Designing a minibinder for a Chloroflexota DUF2203 family protein

How can a small protein grip a surface where greasy and charged side chains lie side by side? This site, on a DUF2203 family protein from Chloroflexota, is largely helical, with loops and a short strand at its margins. A binder must cover the nonpolar parts without stranding polar groups away from water.

Target sequence: MQTPRFSFMEPMMKYFTVEEANALLPKLEPIMKQLLDRRARASRLAQQMGDVLSDLRSNVGGPELSTLTQDFAAIERMIYKIQAHGVVIKDVNAGLLDFLSQRNGRDVYLCWKYGEEKIEYYHELHTGFAGRQHVE

Starting binder, 64 residues: METYTVDVILKSGERVEFEVPADEARETIEPYLNSPDFPQLARVTDEDGEVLAAVFDADPEFRR

Computed backbone of the complex, before any changes:
Amino acid sequence: MQTPRFSFMEPMMKYFTVEEANALLPKLEPIMKQLLDRRARASRLAQQMGDVLSDLRSNVGGPELSTLTQDFAAIERMIYKIQAHGVVIKDVNAGLLDFLSQRNGRDVYLCWKYGEEKIEYYHELHTGFAGRQHVE
Amino acid sequence: METYTVDVILKSGERVEFEVPADEARETIEPYLNSPDFPQLARVTDEDGEVLAAVFDADPEFRR
């Protein structure tokens, strides 16, 4: 019996170059779009159910609850897909992703927000999005 | 006493799970509904896997 352990250790930290992160964006962008679209729809539906949802047992088995249940599962799966690439989600609501990288021998995050064409910014591990600087 | 599972997805993408007595499910989820870090969805499920409720935090862009 073989024990293929290495494939199940993918959640470990992974370093990206700017080139590697940019190469991944065509795969990540459609996933992020679907995630944000599903979230927006689910929020509108939940808002429509507002008074009804104040009681946690209301509308059991109704079509709105079934749709929200499916949206929960889909969002969870898309989050997992993004994280499986070793990417850090900083804010799923803002579509904000960080890629661990190294600059001048120091750890930094390459920063990408949904809607940006490519990786153009990085920030120190401690400064976050607000402290991001242009890569060149 | 019947137990419910409360699942919350945080804005970081992390999923937090609680198994609580059915009469404690609301108070367990309520702090997450009003937190600035609250993500898109919380879900309450009974012991048989039936989803009893799903709640989304109101994002500022969706307005109350």

All structures and outcomes here are computed, with each effect inferred by comparing predicted interfaces. Each mutant is made from, and judged against, the best design so far, called the template. Edits always refer to binder residues.

Problem: Is I9T+V51L+F62R predicted to improve recognition of the target?

Solution: No, predicted recognition worsens. In the template, strand residue I9 rests on target F72 and E76, loop residue V51 meets target L65 and T69, and F62 grazes target Q47. The mutant cannot be placed reliably, so its contacts are unknown. Smaller, more polar threonine may cover the aromatic ring poorly, but any of the edits could be responsible.

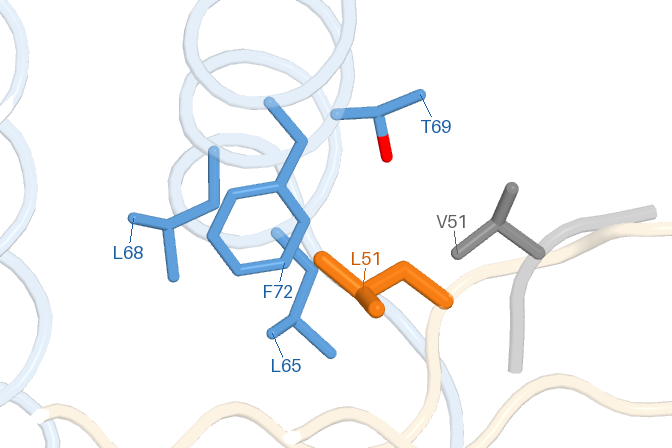
V51L near target L65, L68, T69 and F72, with the old side chain gray, the new one orange and target residues blue. Each close-up shows one of several predicted models, with close polar atoms joined by dashes; the text goes by what most predictions agree on, which may be fewer bonds.

Problem: What is the expected effect of K11Q+R26A on binding?

Solution: It is expected to diminish binding. The binder's K11 forms a salt bridge with target D91 and a backbone hydrogen bond with target V92, while helical R26 brushes target S54. Both edits remove a positive charge, and with no dependable model of the complex, their effects cannot be separated.

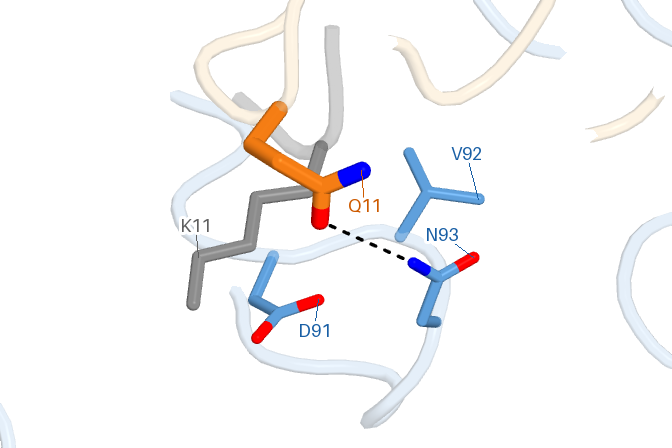
K11Q beside target D91, V92 and N93.

Problem: Is Y4M+I9P+Q40D predicted to strengthen or weaken binding?

Solution: It is predicted to weaken it, and the binder's placement becomes uncertain. The binder's Y4 only skims target R57, but Q40 lies against target R39, I75 and V92 and hydrogen-bonds to target N93. Aspartate would bring a charge to that partly greasy spot, while proline at position 9 could disrupt the strand by removing a backbone hydrogen-bond donor.

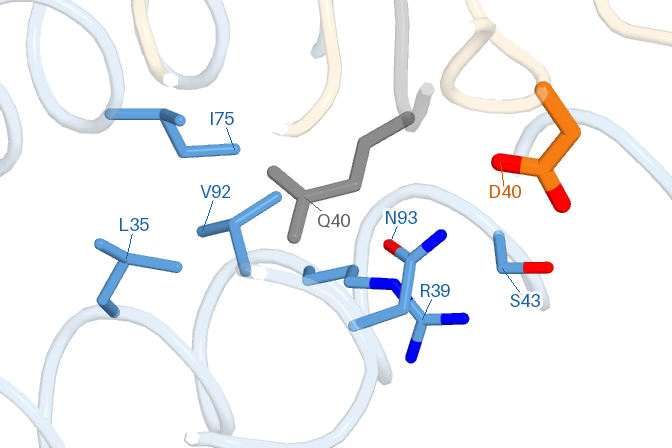
Q40D laid onto the template's pose, near target R39, I75, V92 and N93.

Problem: After I9K+E50K, does the binder attach better in the prediction?

Solution: No, it is predicted to attach less well, with no clear docking position. Lysine puts a charge where I9 covers target F72, and reverses the charge of binder E50, which leans on target V60. Every mutant replacing I9 so far loses, suggesting that isoleucine suits this spot, although other edits always accompany it.

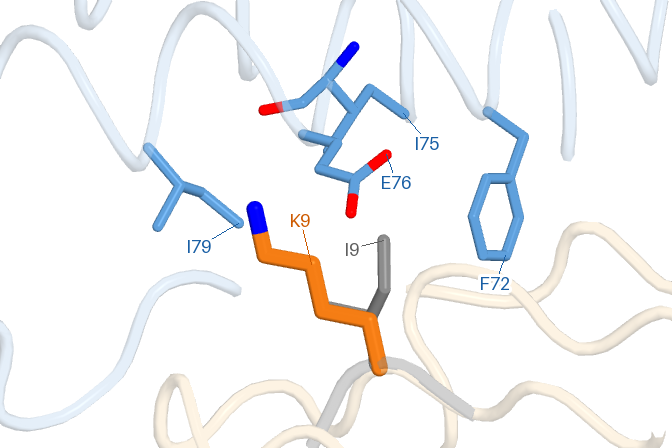
I9K laid onto the template's pose, near target F72, I75, E76 and I79.

Problem: Might K11Q+R43K+D59V make this a weaker binder in the model?

Solution: Not weaker; it is predicted to be stronger, and becomes the template. The binder's Q11 trades the salt bridge with target D91 for a hydrogen bond and packing, and keeps the backbone bond to target V92. Binder K43 lies on target F72 as arginine did, while V59 gives up aspartate's salt bridge with target R39. Elsewhere, binder F56 gains target D71 and binder Q40 loses target V92. These contacts do not readily explain the gain, but both salt bridges appear dispensable, and K11Q is evidently not harmful in every setting.

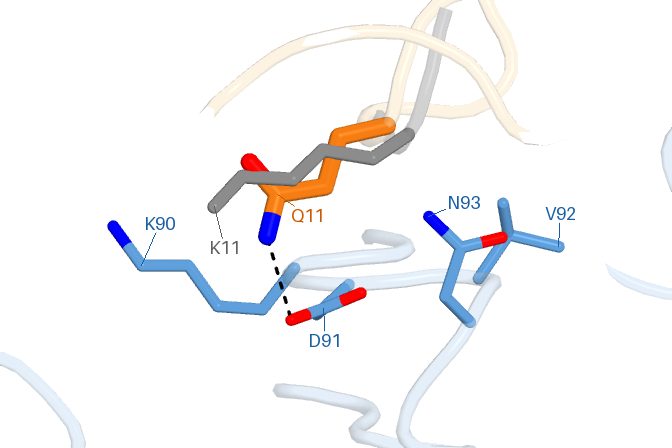
K11Q beside target K90, D91, V92 and N93.

Problem: Does F38L+V44S+F56Y make the modelled binder stickier?

Solution: No, it is predicted to be far less sticky, and no trustworthy complex emerges. The binder's F56, on a strand, nestles among target A42, S43, A46, L68, D71 and F72, where tyrosine's hydroxyl might be hard to accommodate. Binder F38 has no lasting target contact and V44 only brushes target L56, so their replacements could instead disturb the binder's own fold.

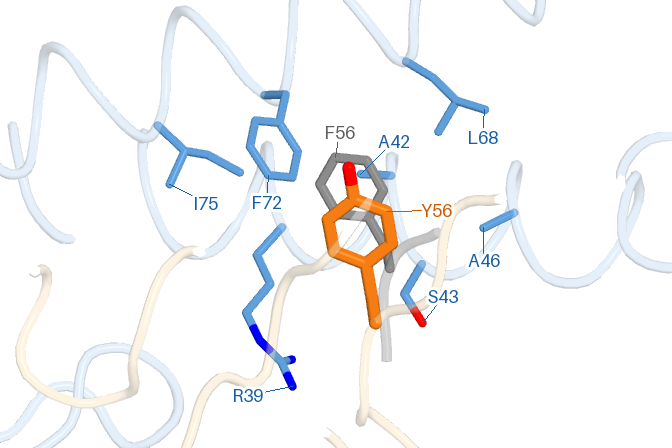
F56Y among target A42, S43, A46, L68, F72 and I75.

Problem: Does A42V+D57T+R64Q confer better predicted recognition?

Solution: No, predicted recognition is much worse, and the binding position is unresolved. In the template, binder A42 grazes target F72, binder D57 grazes target R39 and S43, and the terminal R64 holds no steady contact. Such faint contacts do not explain so large a loss.

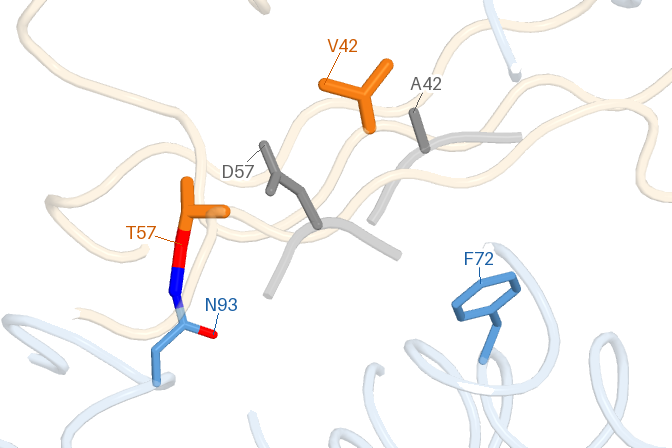
D57T and A42V, with target F72 and N93.

Problem: In short, what is F38I+R64Q expected to do to binding?

Solution: It is expected to diminish binding greatly, again without a reliable placement. Neither of these binder loop residues consistently touches the target in the template. Both positions have appeared in earlier large losses, so an indirect effect from either is possible.

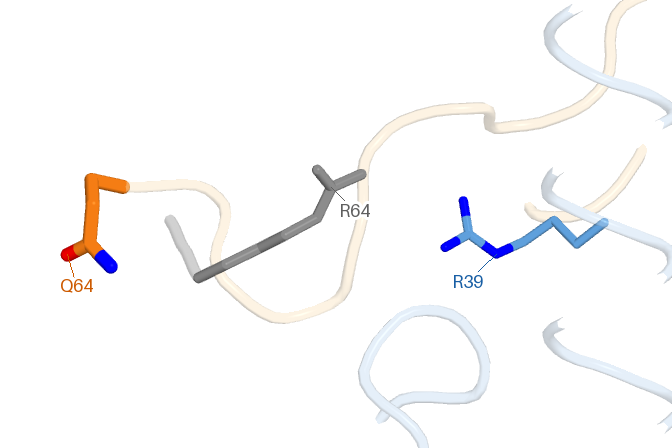
R64Q laid onto the template's pose, with target R39.

Problem: Is A42V+R64Q predicted to strengthen or weaken binding?

Solution: It is predicted to weaken it sharply, leaving the complex ill defined. The earlier loss with this pair therefore does not require D57T. R64Q is the common thread in these setbacks, but it is never tested alone, and a branched valine could also crowd the binder's strand near target F72.

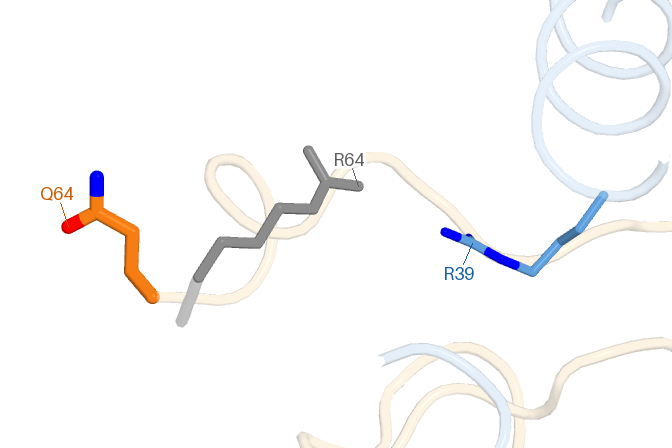
R64Q from this mutant laid onto the template's pose, with target R39.

Problem: With S12N+D57T, is the binder expected to attach better than before?

Solution: Yes, it is expected to attach far better, and this becomes the template. The binder's N12 skims target Q83, I89 and K90 just as serine did. Binder T57, however, turns a glancing contact into backbone hydrogen bonds with target R39 and S43, plus further hydrogen bonding to R39. Binder L52 also gains target R57, and binder F62 reaches target A94. Threonine may settle the loop against the target helix, making it the likelier contributor, though it is not tested alone.

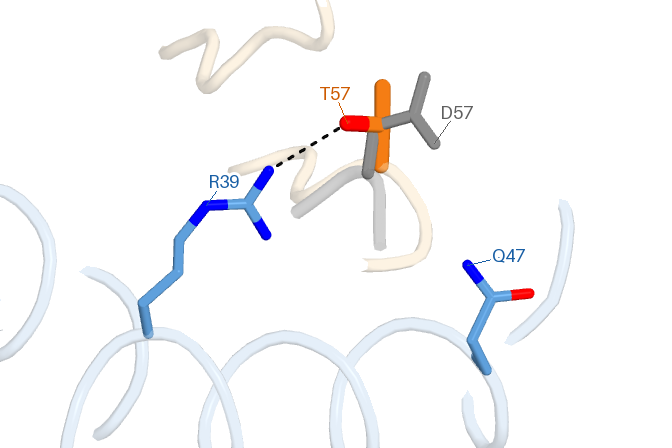
D57T near target R39 and Q47.

Problem: Would D7T+I29A+A58P be predicted to make a weaker binder?

Solution: No, a stronger one is predicted, and these edits are carried forward. The binder's T7 still lies on target F72, but without a charge beside the ring. Binder P58 presses on target Q47, which alanine only grazed, and may stiffen the loop. Shortening helical I29 loosens its contact with target L53, while binder R26 and V44 settle onto target S54 and L56, respectively. Binder A54 loses its packing on target L68, and binder F62 leaves target A94. The credit belongs to the set.

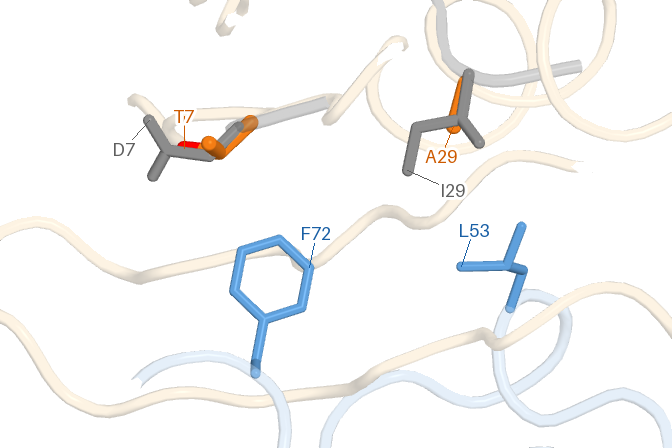
D7T and I29A with target F72 and L53.

Problem: Is the binder predicted to be stickier with I9Y+L41W+A54M?

Solution: No, it is predicted to be much less sticky, with no credible docked arrangement. In the template, binder I9 touches target F72, L41 touches target R39, F72 and I75, and A54 sits lightly by target V52, L65 and L68. Enlarging all these strand residues together plausibly overfills the interface.

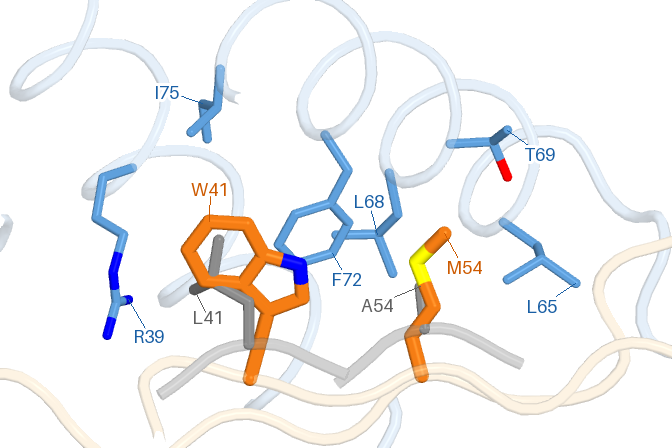
L41W and A54M near target R39, L65, L68, F72 and I75.

Problem: Does V6L+R15I improve recognition in the model?

Solution: No, predicted recognition worsens. Binder position 6 stays clear of the target. On the neighbouring strand, I15 exchanges arginine's salt bridge with target E76 for packing against target S7, E76 and Y80, and binder A54 regains target L68. Nonpolar contact may be a poor substitute for that charge pair, although V6L could also strain the fold.

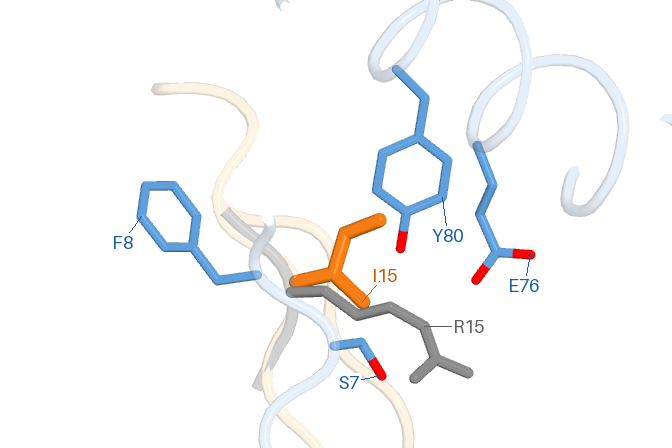
R15I near target S7, F8, E76 and Y80.

Problem: What effect on binding should be expected from A54V+P60G?

Solution: Essentially none is expected, and the template stays. The binder's V54 fits against target L65, L68 and F72 more closely than alanine, while loop position 60 remains away from the target. Binder F56 gains target R39 and I75 but loses target A46, and binder L52 loses target L56. The extra bulk seems to redistribute packing without improving it.

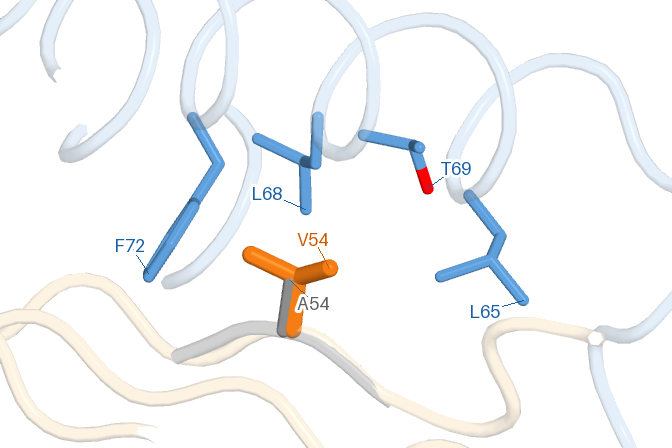
A54V against target L65, L68, T69 and F72.

Problem: Is L41A+P60G predicted to strengthen or weaken binding?

Solution: Neither; predicted binding stays about the same, so the template is kept. The binder's A41 retains target F72 but loses leucine's contacts with target R39 and I75, and G60 again makes no steady contact. Binder F56 picks up target I75, perhaps compensating for the smaller side chain.

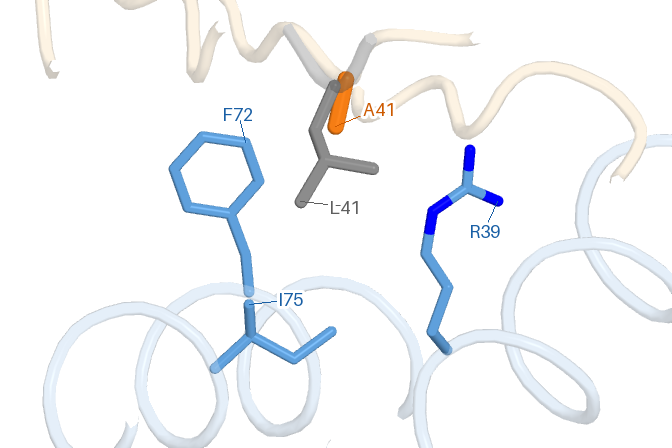
L41A near target R39, F72 and I75.

Problem: Does the binder attach better in the model after Q11H+N12L?

Solution: No, it is predicted to attach far less well, and its position is in doubt. The binder's Q11 had rested on target D91 with a backbone bond to target V92, while N12 skimmed target Q83, I89 and K90. A rigid ring followed by a greasy leucine may distort this polar loop and spoil that backbone pairing.

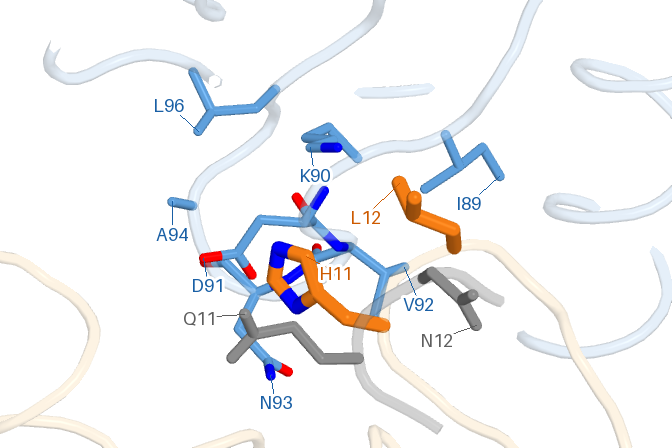
Q11H and N12L laid onto the template's pose, beside target I89, K90, D91, V92 and N93.

Problem: Might D46G+F56W+R63K make this a weaker binder in the prediction?

Solution: Yes, a far weaker one is predicted. The binder's W56 keeps phenylalanine's contacts, adds target R39 and I75, and makes a backbone hydrogen bond to target Q47. But binder G46 forfeits aspartate's salt bridge with target R57, and binder L52 loses target L56. Position 63 stays off the target, while binder F62 regains target A94. The lost charge pair, a looser loop or an oversized ring could each outweigh the added contact.

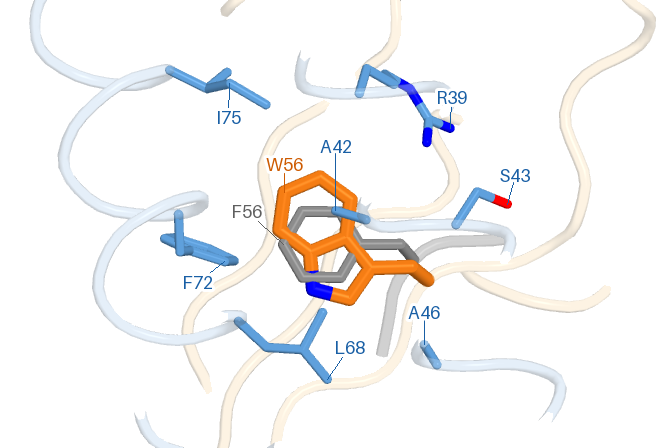
F56W among target R39, A42, S43, A46, L68, F72 and I75.

Problem: Does E2W+P39E+R63V make the binder stickier in the model?

Solution: No, it is predicted to be far less sticky, and cannot be docked with confidence. Replacing binder E2 removes another salt bridge to target R57. Binder P39, whose backbone hydrogen-bonds to target N93, may also shape its loop in a way glutamate cannot. Binder R63 has no steady contact to lose.

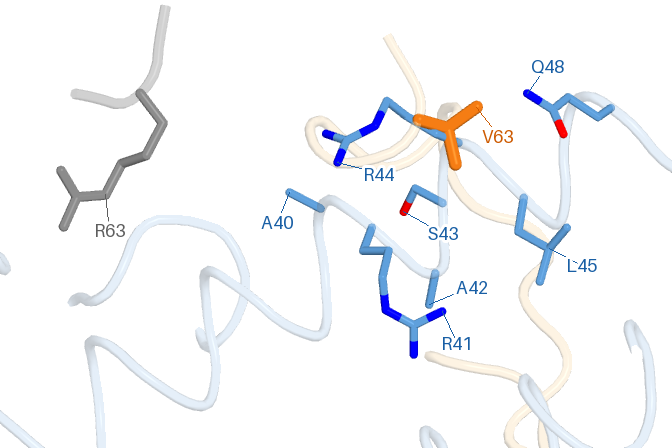
R63V laid onto the template's pose, near target R41, A42, S43 and R44.

The best design is the template carrying D7T+K11Q+S12N+I29A+R43K+D57T+A58P+D59V. Its modelled interface is confident, and it is predicted to bind far better than the start.

Final sequence: METYTVTVILQNGERVEFEVPADEARETAEPYLNSPDFPQLAKVTDEDGEVLAAVFTPVPEFRR

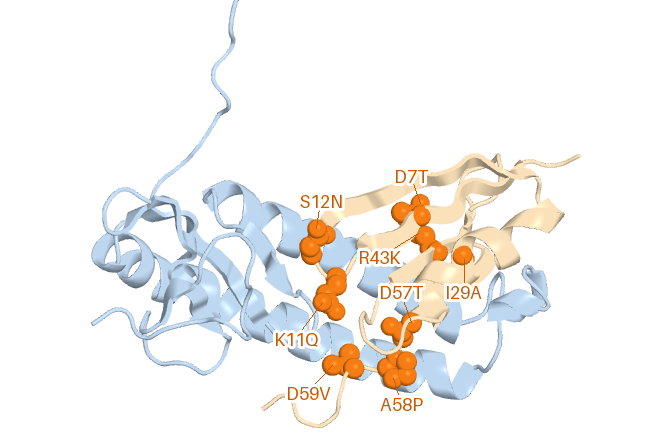
The final complex, with the target pale blue, the binder pale orange and side chains that differ from the start as orange spheres.

What does this target want? The predictions favor moderately sized nonpolar groups over its helical patch, with binder F56 between target A42, A46, L68 and F72, and binder T7, I9, L41 and K43 around target F72. Alanine at binder position 41 and valine at 54 are tolerated without gain.

Around that patch, they favor binder T57 hydrogen-bonding to target R39 and S43, P58 against target Q47, and backbone bonds from Q11 and P39 to target V92 and N93, respectively. The best design also pairs binder E2 and D46 with target R57, binder R15 with target E76, and binder R26 with target D51.

The predictions disfavor mutants that replace binder I9 or F56, enlarge several central residues at once, or remove the acids facing target R57. Changes at binder F38 and R64 also warrant caution despite their lack of steady contact. Since every mutant combines edits, these preferences remain inferences, and added contact alone does not promise better predicted binding.